# Reading an antibody's interface with a C-type lectin domain

A histidine on a strand of the target sits where the antibody's heavy and light chains meet, flanked by hydrophobic side chains and polar loops. The target is a C-type lectin domain-containing protein from birds (Neognathae), and the binder is an antibody Fv. Every structure and binding effect described here comes from computation, not measurement.

Target sequence: MDQSRKGCSCPHCPEQWVTYRESCYFFSQEKKDWNSSQESCWAQGAHLLVISNTSEIAGLLPEDAHQISLIGLQNRTGSGWTWEDGSKLSGQKVLSNTLVQKCAVLLEGAIHASSCEVFAPRICEKSLQ

Starting design: VH: QVQLQESGPGLVKPSETLSLTCTVSGFSATDYDVHWVRQAPGKGLEWLGVILLSRITLYNTPFTSRLTISVDTSKNQFSLKLSSVTAADTAVYYCARSEDGYLDHWGQGTLVTVSS VL: EIVLTQSPDFQSVTPKEKVTITCRASQSVGRFLHWYQQKPDQSPKLLIKHASELQSGIPSRFSGSGSGTDFTLTINSLEAEDAATYYCQQLVLFRSTFGQGTKLEIK

Folding the sequences together gives this model.
Amino acid sequence: MDQSRKGCSCPHCPEQWVTYRESCYFFSQEKKDWNSSQESCWAQGAHLLVISNTSEIAGLLPEDAHQISLIGLQNRTGSGWTWEDGSKLSGQKVLSNTLVQKCAVLLEGAIHASSCEVFAPRICEKSLQ
Amino acid sequence: QVQLQESGPGLVKPSETLSLTCTVSGFSATDYDVHWVRQAPGKGLEWLGVILLSRITLYNTPFTSRLTISVDTSKNQFSLKLSSVTAADTAVYYCARSEDGYLDHWGQGTLVTVSS
Amino acid sequence: EIVLTQSPDFQSVTPKEKVTITCRASQSVGRFLHWYQQKPDQSPKLLIKHASELQSGIPSRFSGSGSGTDFTLTINSLEAEDAATYYCQQLVLFRSTFGQGTKLEIK
Repeated sequence: MDQSRKGCSCPHCPEQWVTYRESCYFFSQEKKDWNSSQESCWAQGAHLLVISNTSEIAGLLPEDAHQISLIGLQNRTGSGWTWEDGSKLSGQKVLSNTLVQKCAVLLEGAIHASSCEVFAPRICEKSLQ
Repeated sequence: QVQLQESGPGLVKPSETLSLTCTVSGFSATDYDVHWVRQAPGKGLEWLGVILLSRITLYNTPFTSRLTISVDTSKNQFSLKLSSVTAADTAVYYCARSEDGYLDHWGQGTLVTVSS
Repeated sequence: EIVLTQSPDFQSVTPKEKVTITCRASQSVGRFLHWYQQKPDQSPKLLIKHASELQSGIPSRFSGSGSGTDFTLTINSLEAEDAATYYCQQLVLFRSTFGQGTKLEIK
């Protein structure tokens, strides 16, 4: 018989994850390089943040204020800035004055280029169940 | 061709606000991060803070309550204000341009003395 | 937060000798460690960027090495004009610190 209507089927984010629209976000204070950060997100069934549009950045500002966080964006040789889901940068700017920084962070609503080797906090994202 | 030049009063009274201007030429204030560094007489370099391309400012921890860094892009000028100064704030103050964390061009510096 | 400790604080050196200056970081800075020279009454001047990359216009007798926490600036065949104070600098995530400096004087 149908037990899903008793609240067992309600979508929700894991404890300590922030719900925003159709996604769950985890703002980790643990500092790791980009590769280790991605692996940490994968271990939680998530991935480093992929920003679909500018309204997503605005919606995350209250949680990311004053934090420098690694996100799922890399500048790949031959492809340019590409999100970890394979989509290309669209409508967003990566603030950088050099080509040697191949990863990115989110800082107060702006995307900045960063070294992939720096140890920093991260934002993990997964779909709301 | 790239130049940075600090200017401001050479003498500031204790408890007042130190105000400096960094005028840049040979590049646009919109294109580079600019750092402020100071050096007390006979001492080493002390990083004060930075204004990023995003206009977000980051300050060295001891100065977070007293330091303000800003930019006026129409004038190609950066500004530093340090409030509630004491004799310990006597130093040569530099502005410097950053490309990838390293400071490739520096101003000549301006000495500020905090004295009654 | 990231402390850079230089060694030695001071060294009296003879021209044409090899000089080695070290910089140790309290935690890893990767390759984001830069070296500056400051002569008396002058602004600092960038020598080495990204641990080992020589800045344009700097003589080839200067070199840098290291990564992580341990870095070295080397001056091969010191010249009299190299008498100066040398600083290391890190800037990993937009915040920076300097080492306390190493002063070189000519004997």

Numbering runs sequentially along each chain, and binder residues are marked heavy or light. Each mutant is made from and compared with the current lead, initially the starting design.

## Heavy I56K

Heavy I56, in CDR-H2, rests against target L107 and E108. If we introduce lysine, should we expect the binder to improve?

Prediction: No, expect a large decline. The mutant cannot be placed reliably on the target. Lysine might seem a partner for target E108, but losing hydrophobic contact with L107 probably matters more.

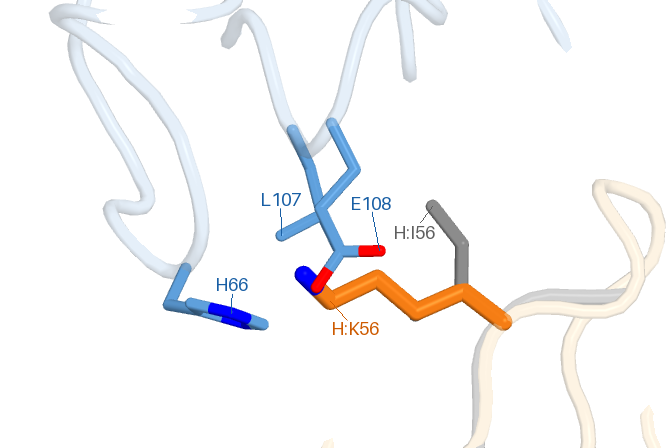
Heavy I56K is laid onto the lead's pose beside target H66, L107 and E108, with the old side chain gray, the new one orange and target residues blue. Each close-up shows one of several predicted models, with close polar atoms joined by dashes; some don't hold up in repeat predictions, and the text doesn't count them.

## Heavy E99I + light G30A

Heavy E99, in CDR-H3, lies against target N97 and makes a backbone hydrogen bond to it, while light G30, in CDR-L1, has no lasting contact. Suppose both are swapped: what happens to binding?

Prediction: It likely improves greatly, and this mutant becomes the current lead. Heavy I99 only grazes target N97, but light A30 meets target F119 and light F32 gains contact with target E117. A methyl group against an aromatic ring plausibly helps, though neither swap is tested alone.

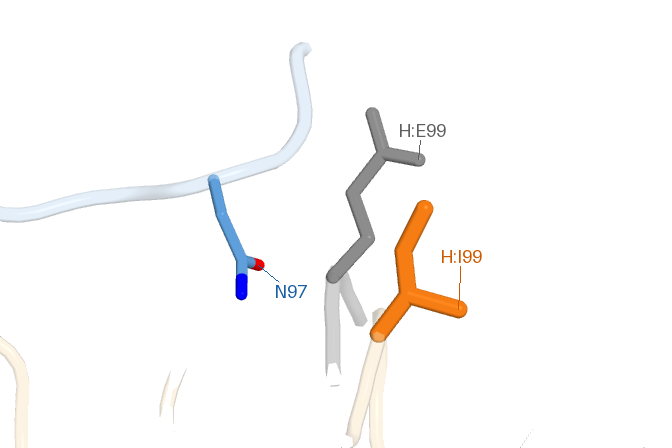
Heavy E99I is shown with target N97.

## Light A30G + R31K

Light A30 touches target F119, and its neighbour R31 forms a salt bridge with target E117. Put plainly, does swapping in glycine and lysine help or harm binding?

Prediction: It harms binding, so the lead stays. Neither new residue keeps a steady hold on the target. Glycine lacks the methyl group and lysine has less reach than arginine, but this pair cannot separate their effects.

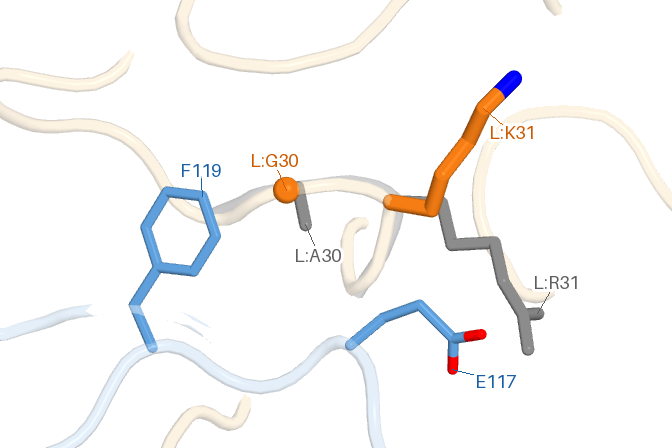
Light A30G and R31K are shown with target E117 and F119.

## Heavy L103F

Heavy L103, in CDR-H3, makes no consistent target contact. Should we expect phenylalanine to improve the binder?

Prediction: No, expect no meaningful change, and the swap is not kept. The ring finds no target partner either. Light A30 gains contact with target E117, while light F32 loses its contact there and light R31 its salt bridge, suggesting that these last two interactions are dispensable.

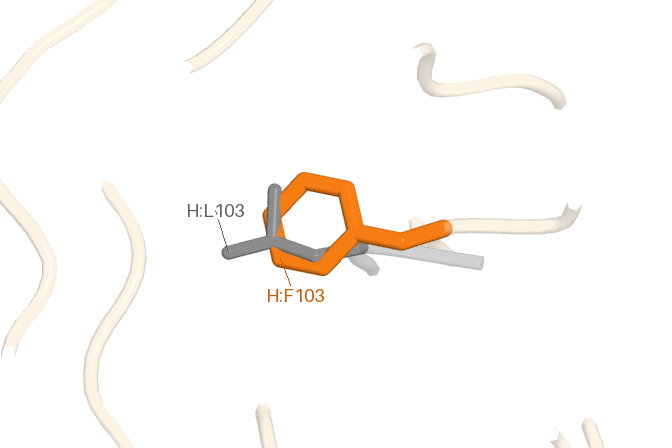
Heavy L103F is shown, with no target residue near enough to draw.

## Heavy Y32R

Heavy Y32, in CDR-H1, brushes target N97. Suppose arginine replaces it: what happens to binding?

Prediction: Probably little change, so the lead stands. Arginine hydrogen-bonds to the backbone of target N97, and heavy D33 also bonds to that residue. The new bonds may only repay the cost of taking polar groups out of water.

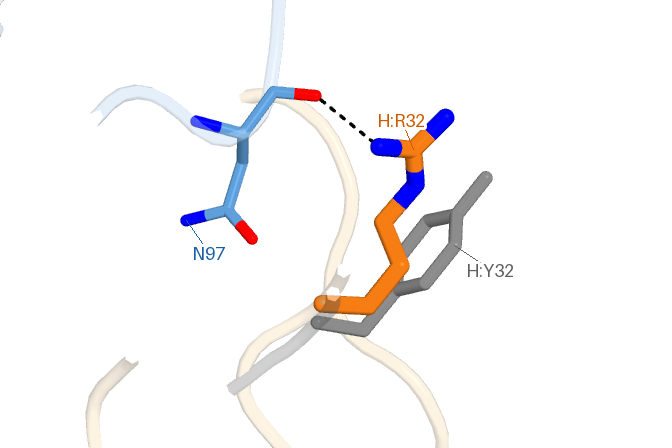
Heavy Y32R is shown with target N97.

## Heavy L52S + D100Y

Heavy L52, in CDR-H2, leans on target H112, and heavy D100, in CDR-H3, lies against target T98 and V100. Do serine and tyrosine in their places help or harm?

Prediction: They harm binding severely, and no dependable bound arrangement emerges. Serine may leave the histidine uncovered, or tyrosine may crowd the target loop. Either swap could be responsible.

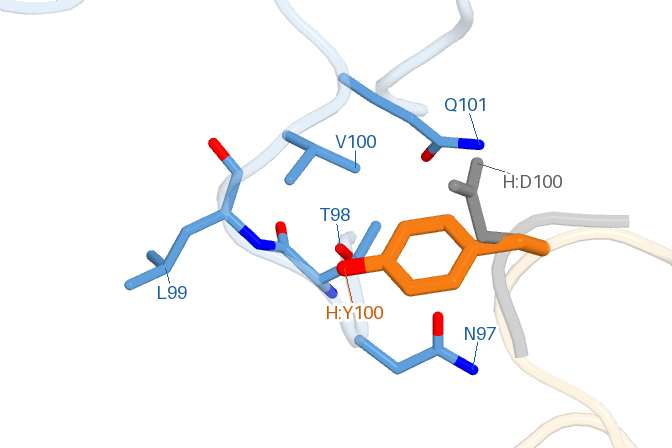
Heavy D100Y is laid onto the lead's pose beside target N97, T98, L99, V100 and Q101.

## Heavy S54T

Heavy S54, in CDR-H2, hydrogen-bonds to target H112. If we introduce threonine, should we expect an improvement?

Prediction: No, expect a steep decline. The binder's position on the target becomes uncertain. Threonine keeps the hydroxyl but adds a methyl branch, so the likely problem is too little room or a disturbed loop shape.

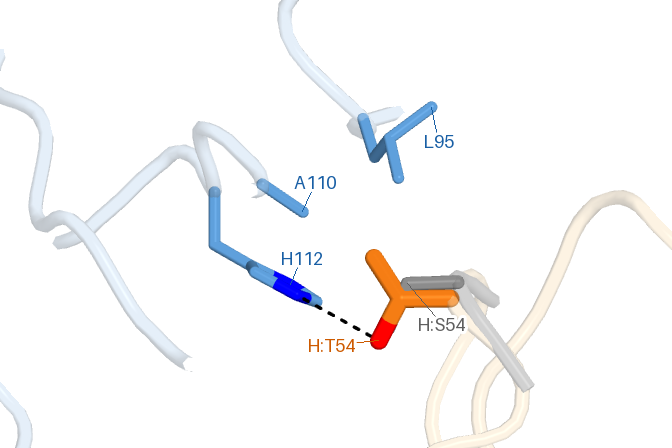
Heavy S54T is shown with target L95, A110 and H112.

## Heavy S54W

Suppose the same serine, with its bond to target H112, becomes tryptophan. What happens to binding?

Prediction: It probably weakens greatly. Tryptophan makes no stable contact, heavy L52 leaves target H112, and heavy R55 ends up near the like-charged target K93. Together with the threonine result, this suggests that the position needs a very small hydrogen-bonding side chain.

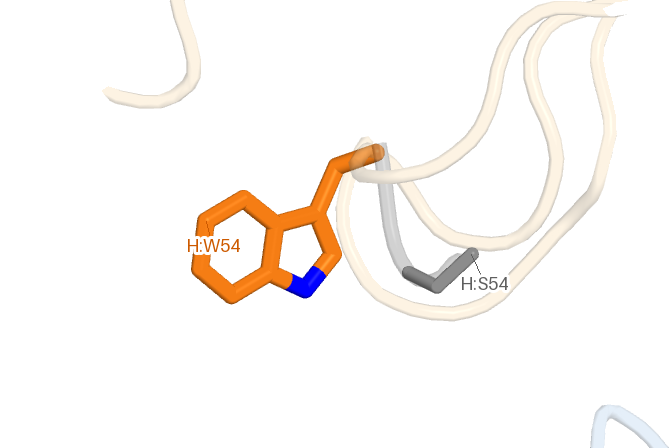
Heavy S54W is shown with the old binder laid onto the new pose and no target residue near enough to draw.

## Heavy D31Y

Heavy D31, in CDR-H1, just reaches target N97. Plainly, does tyrosine here help or harm?

Prediction: It harms binding. Tyrosine touches target N97 just as lightly, and light F32 loses contact with target E117. That loss is tolerated in heavy L103F, so the contacts do not explain this decline.

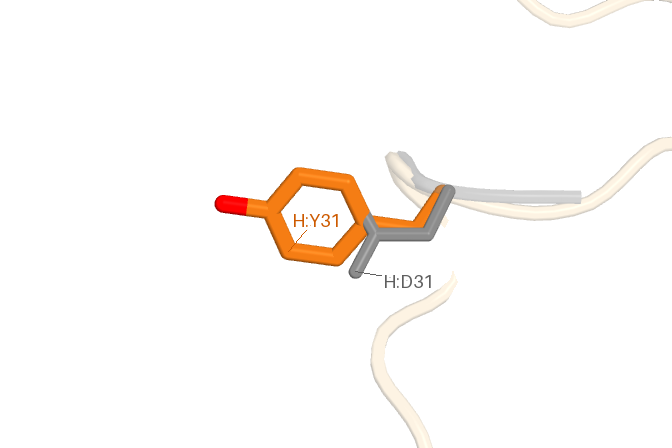
Heavy D31Y is shown, with no target residue close enough to include.

## Light F32R

Light F32, in CDR-L1, lies across target S115, E117 and V118. Should we expect arginine to improve the binder?

Prediction: No, expect a decline. Arginine keeps only the contact with target S115 and forms no salt bridge with E117. An aromatic face probably covers this patch better than a flexible, charged side chain.

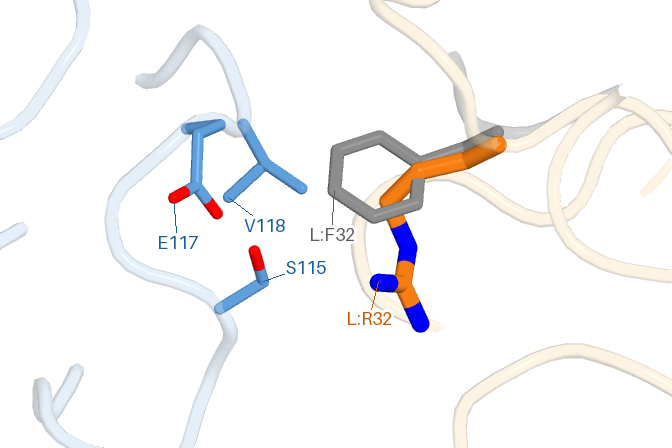
Light F32R is shown with target S115, E117 and V118.

## Heavy L53Y

Heavy L53, in CDR-H2, sits against target L95 and S96. Suppose tyrosine takes its place: how does binding respond?

Prediction: It probably weakens. Tyrosine contacts target L95, S96 and N97 and hydrogen-bonds to the backbone of the first two. Heavy D31 gains a backbone bond to target N97, and light S28 meets target F119. However, heavy S54 and S98 lose their bonds to target H112 and N97 respectively, and heavy D100 leaves target T98. The larger ring seems to displace interactions worth more than those it adds.

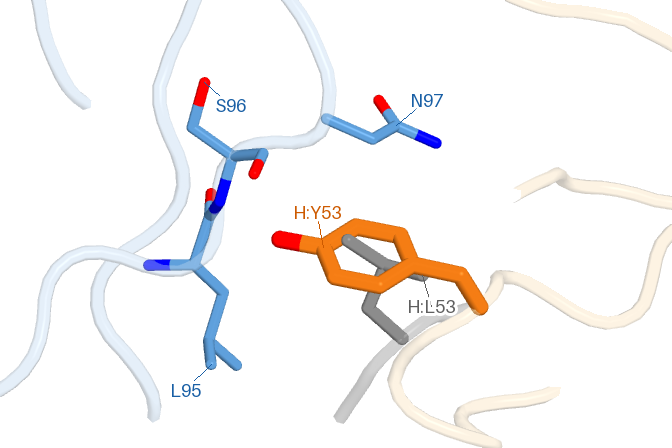
Heavy L53Y is shown with target L95, S96 and N97.

## Heavy G101D

Heavy G101, in CDR-H3, has no regular partner on the target. Does aspartate here help or harm binding?

Prediction: It helps, and this mutant becomes the current lead. The aspartate only skims target Q101, but heavy D100 gains a backbone hydrogen bond to target N97. Replacing flexible glycine may steady the loop in a shape suited to binding.

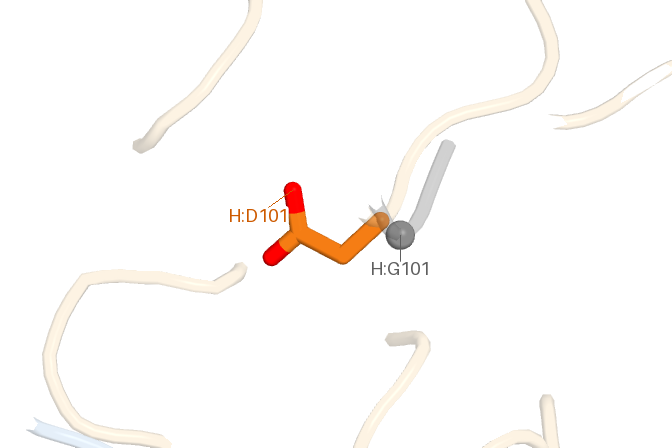
Heavy G101D is shown, with no target residue within drawing range.

## Light L93W

Light L93, in CDR-L3, nestles among target I68, V118 and A120. If we introduce tryptophan, should we expect better binding?

Prediction: No, expect a large decline. Tryptophan keeps those partners, touches target F119 and hydrogen-bonds to its backbone. The contacts alone do not account for the loss, but the bulky ring may strain a site that fits leucine.

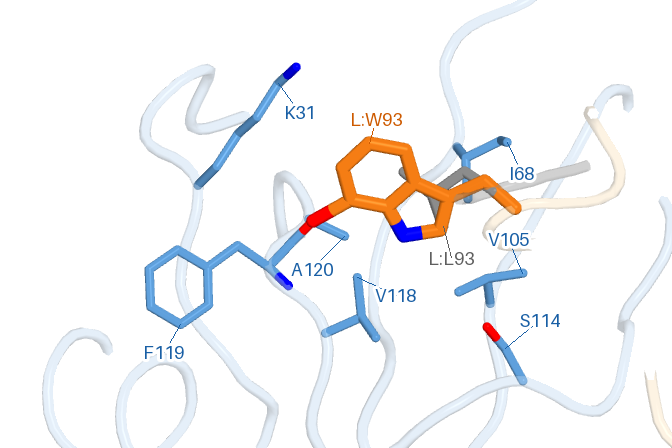
Light L93W is shown with target K31, I68, V105, S114, V118, F119 and A120.

## Light L93N

Suppose that leucine, set among target I68, V118 and A120, becomes asparagine instead. What happens to binding?

Prediction: It probably weakens. Asparagine still touches target I68 and bonds to the backbone of F119, but gives up V118 and A120. The hydrogen bond apparently cannot replace a close hydrophobic fit.

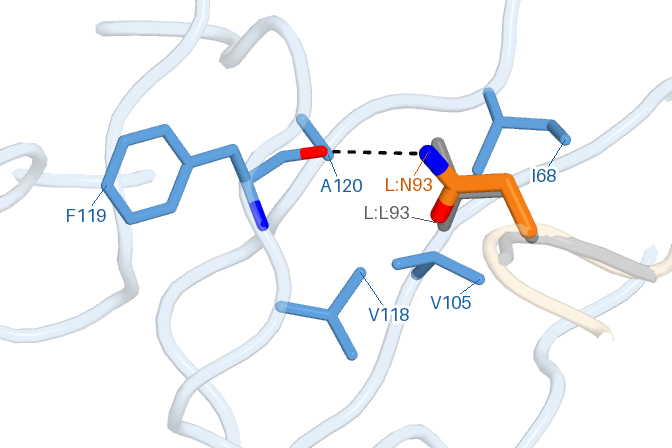
Light L93N is shown with target I68, V105, V118, F119 and A120.

## Light R31K + V92I

Light R31 lies against target E117 in a salt bridge, while light V92, in CDR-L3, grazes target V118. In plain terms, do lysine and isoleucine help or harm?

Prediction: They help, and both join the current lead. Lysine only brushes target E117, and isoleucine lightly touches target V118 and F119. Extra hydrophobic reach may contribute, though neither swap is isolated. Since light R31K also appears in the poorer mutant with A30G, its companion swap or the surrounding sequence probably decides the outcome.

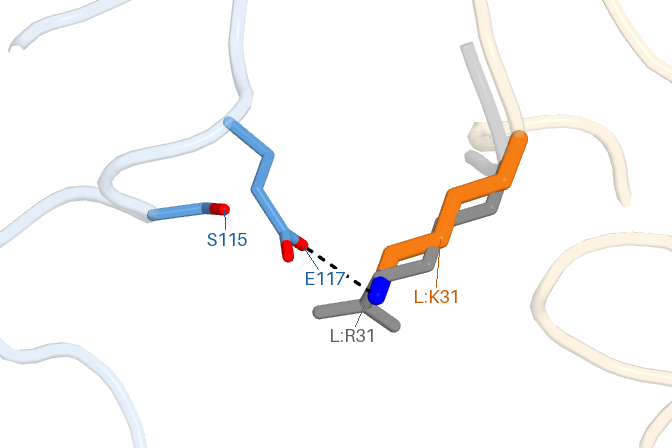
Light R31K is shown with target S115 and E117.

## Heavy D100H + light K31D

Heavy D100 hydrogen-bonds to target Q101 and makes a backbone bond to N97, while light K31 just reaches target E117. Should we expect histidine and aspartate to improve the binder?

Prediction: No, expect a sharp decline. Histidine rests on target T98 without either bond, and light D31 has no lasting contact. Light I92 settles against target V118, but heavy Y32, L52 and L53 lose target N97, H112 and S96 respectively. Lost hydrogen bonds and repulsion from target E117 are both plausible causes.

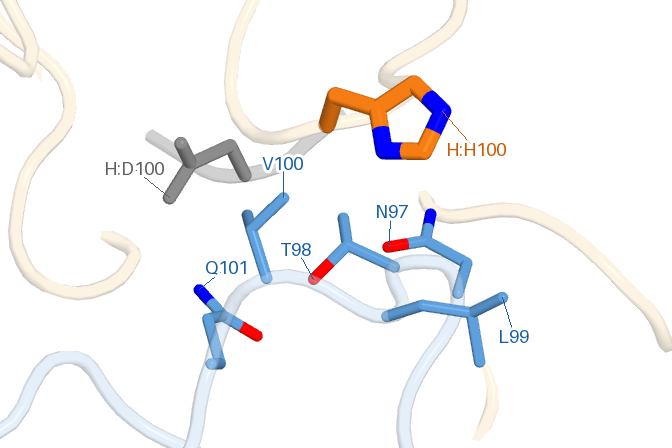
Heavy D100H is shown with target N97, T98, L99, V100 and Q101.

## What does this target want from a binder?

The best design carries heavy E99I + G101D and light G30A + R31K + V92I. It is predicted to bind far better than the start, with a confidently modelled interface.

Final design: VH: QVQLQESGPGLVKPSETLSLTCTVSGFSATDYDVHWVRQAPGKGLEWLGVILLSRITLYNTPFTSRLTISVDTSKNQFSLKLSSVTAADTAVYYCARSIDDYLDHWGQGTLVTVSS VL: EIVLTQSPDFQSVTPKEKVTITCRASQSVAKFLHWYQQKPDQSPKLLIKHASELQSGIPSRFSGSGSGTDFTLTINSLEAEDAATYYCQQLILFRSTFGQGTKLEIK

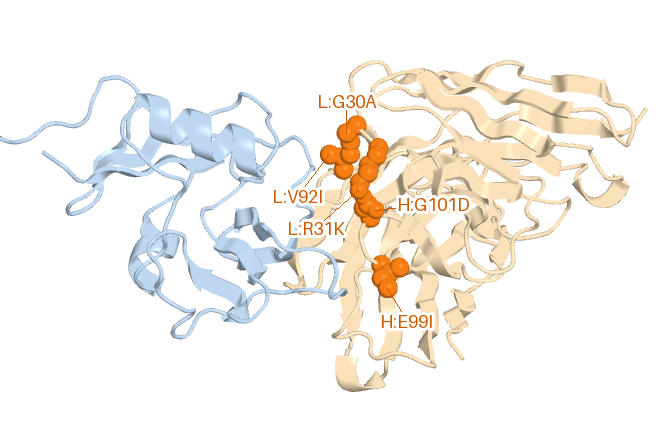
The final complex shows the target in pale blue and the binder in pale orange, with side chains that differ from the start as orange spheres.

Around target H112, the predictions favor a small serine at heavy 54 for the hydrogen bond, with heavy L52 and light F94 supplying hydrophobic cover. Nearby, aliphatic heavy L53 and I56 suit target L95 and L107.

Along the target loop from N97 to Q101, they favor keeping the hydrogen bonds of heavy S98 and D100, with aspartate over glycine at heavy 101. Around target V118 and F119, they favor aromatic light F32 and medium-sized, hydrophobic light L93. Light A30 and I92 add modest nonpolar contact there, although they, like heavy I99 and light K31, are supported only by paired swaps.

The predictions argue against extra bulk at heavy 53, heavy 54 or light 93, a polar side chain at light 93, and positive charge at heavy 56 or light 32, even with a target glutamate nearby. They favor preserving the existing fit over adding hydrogen bonds at its expense.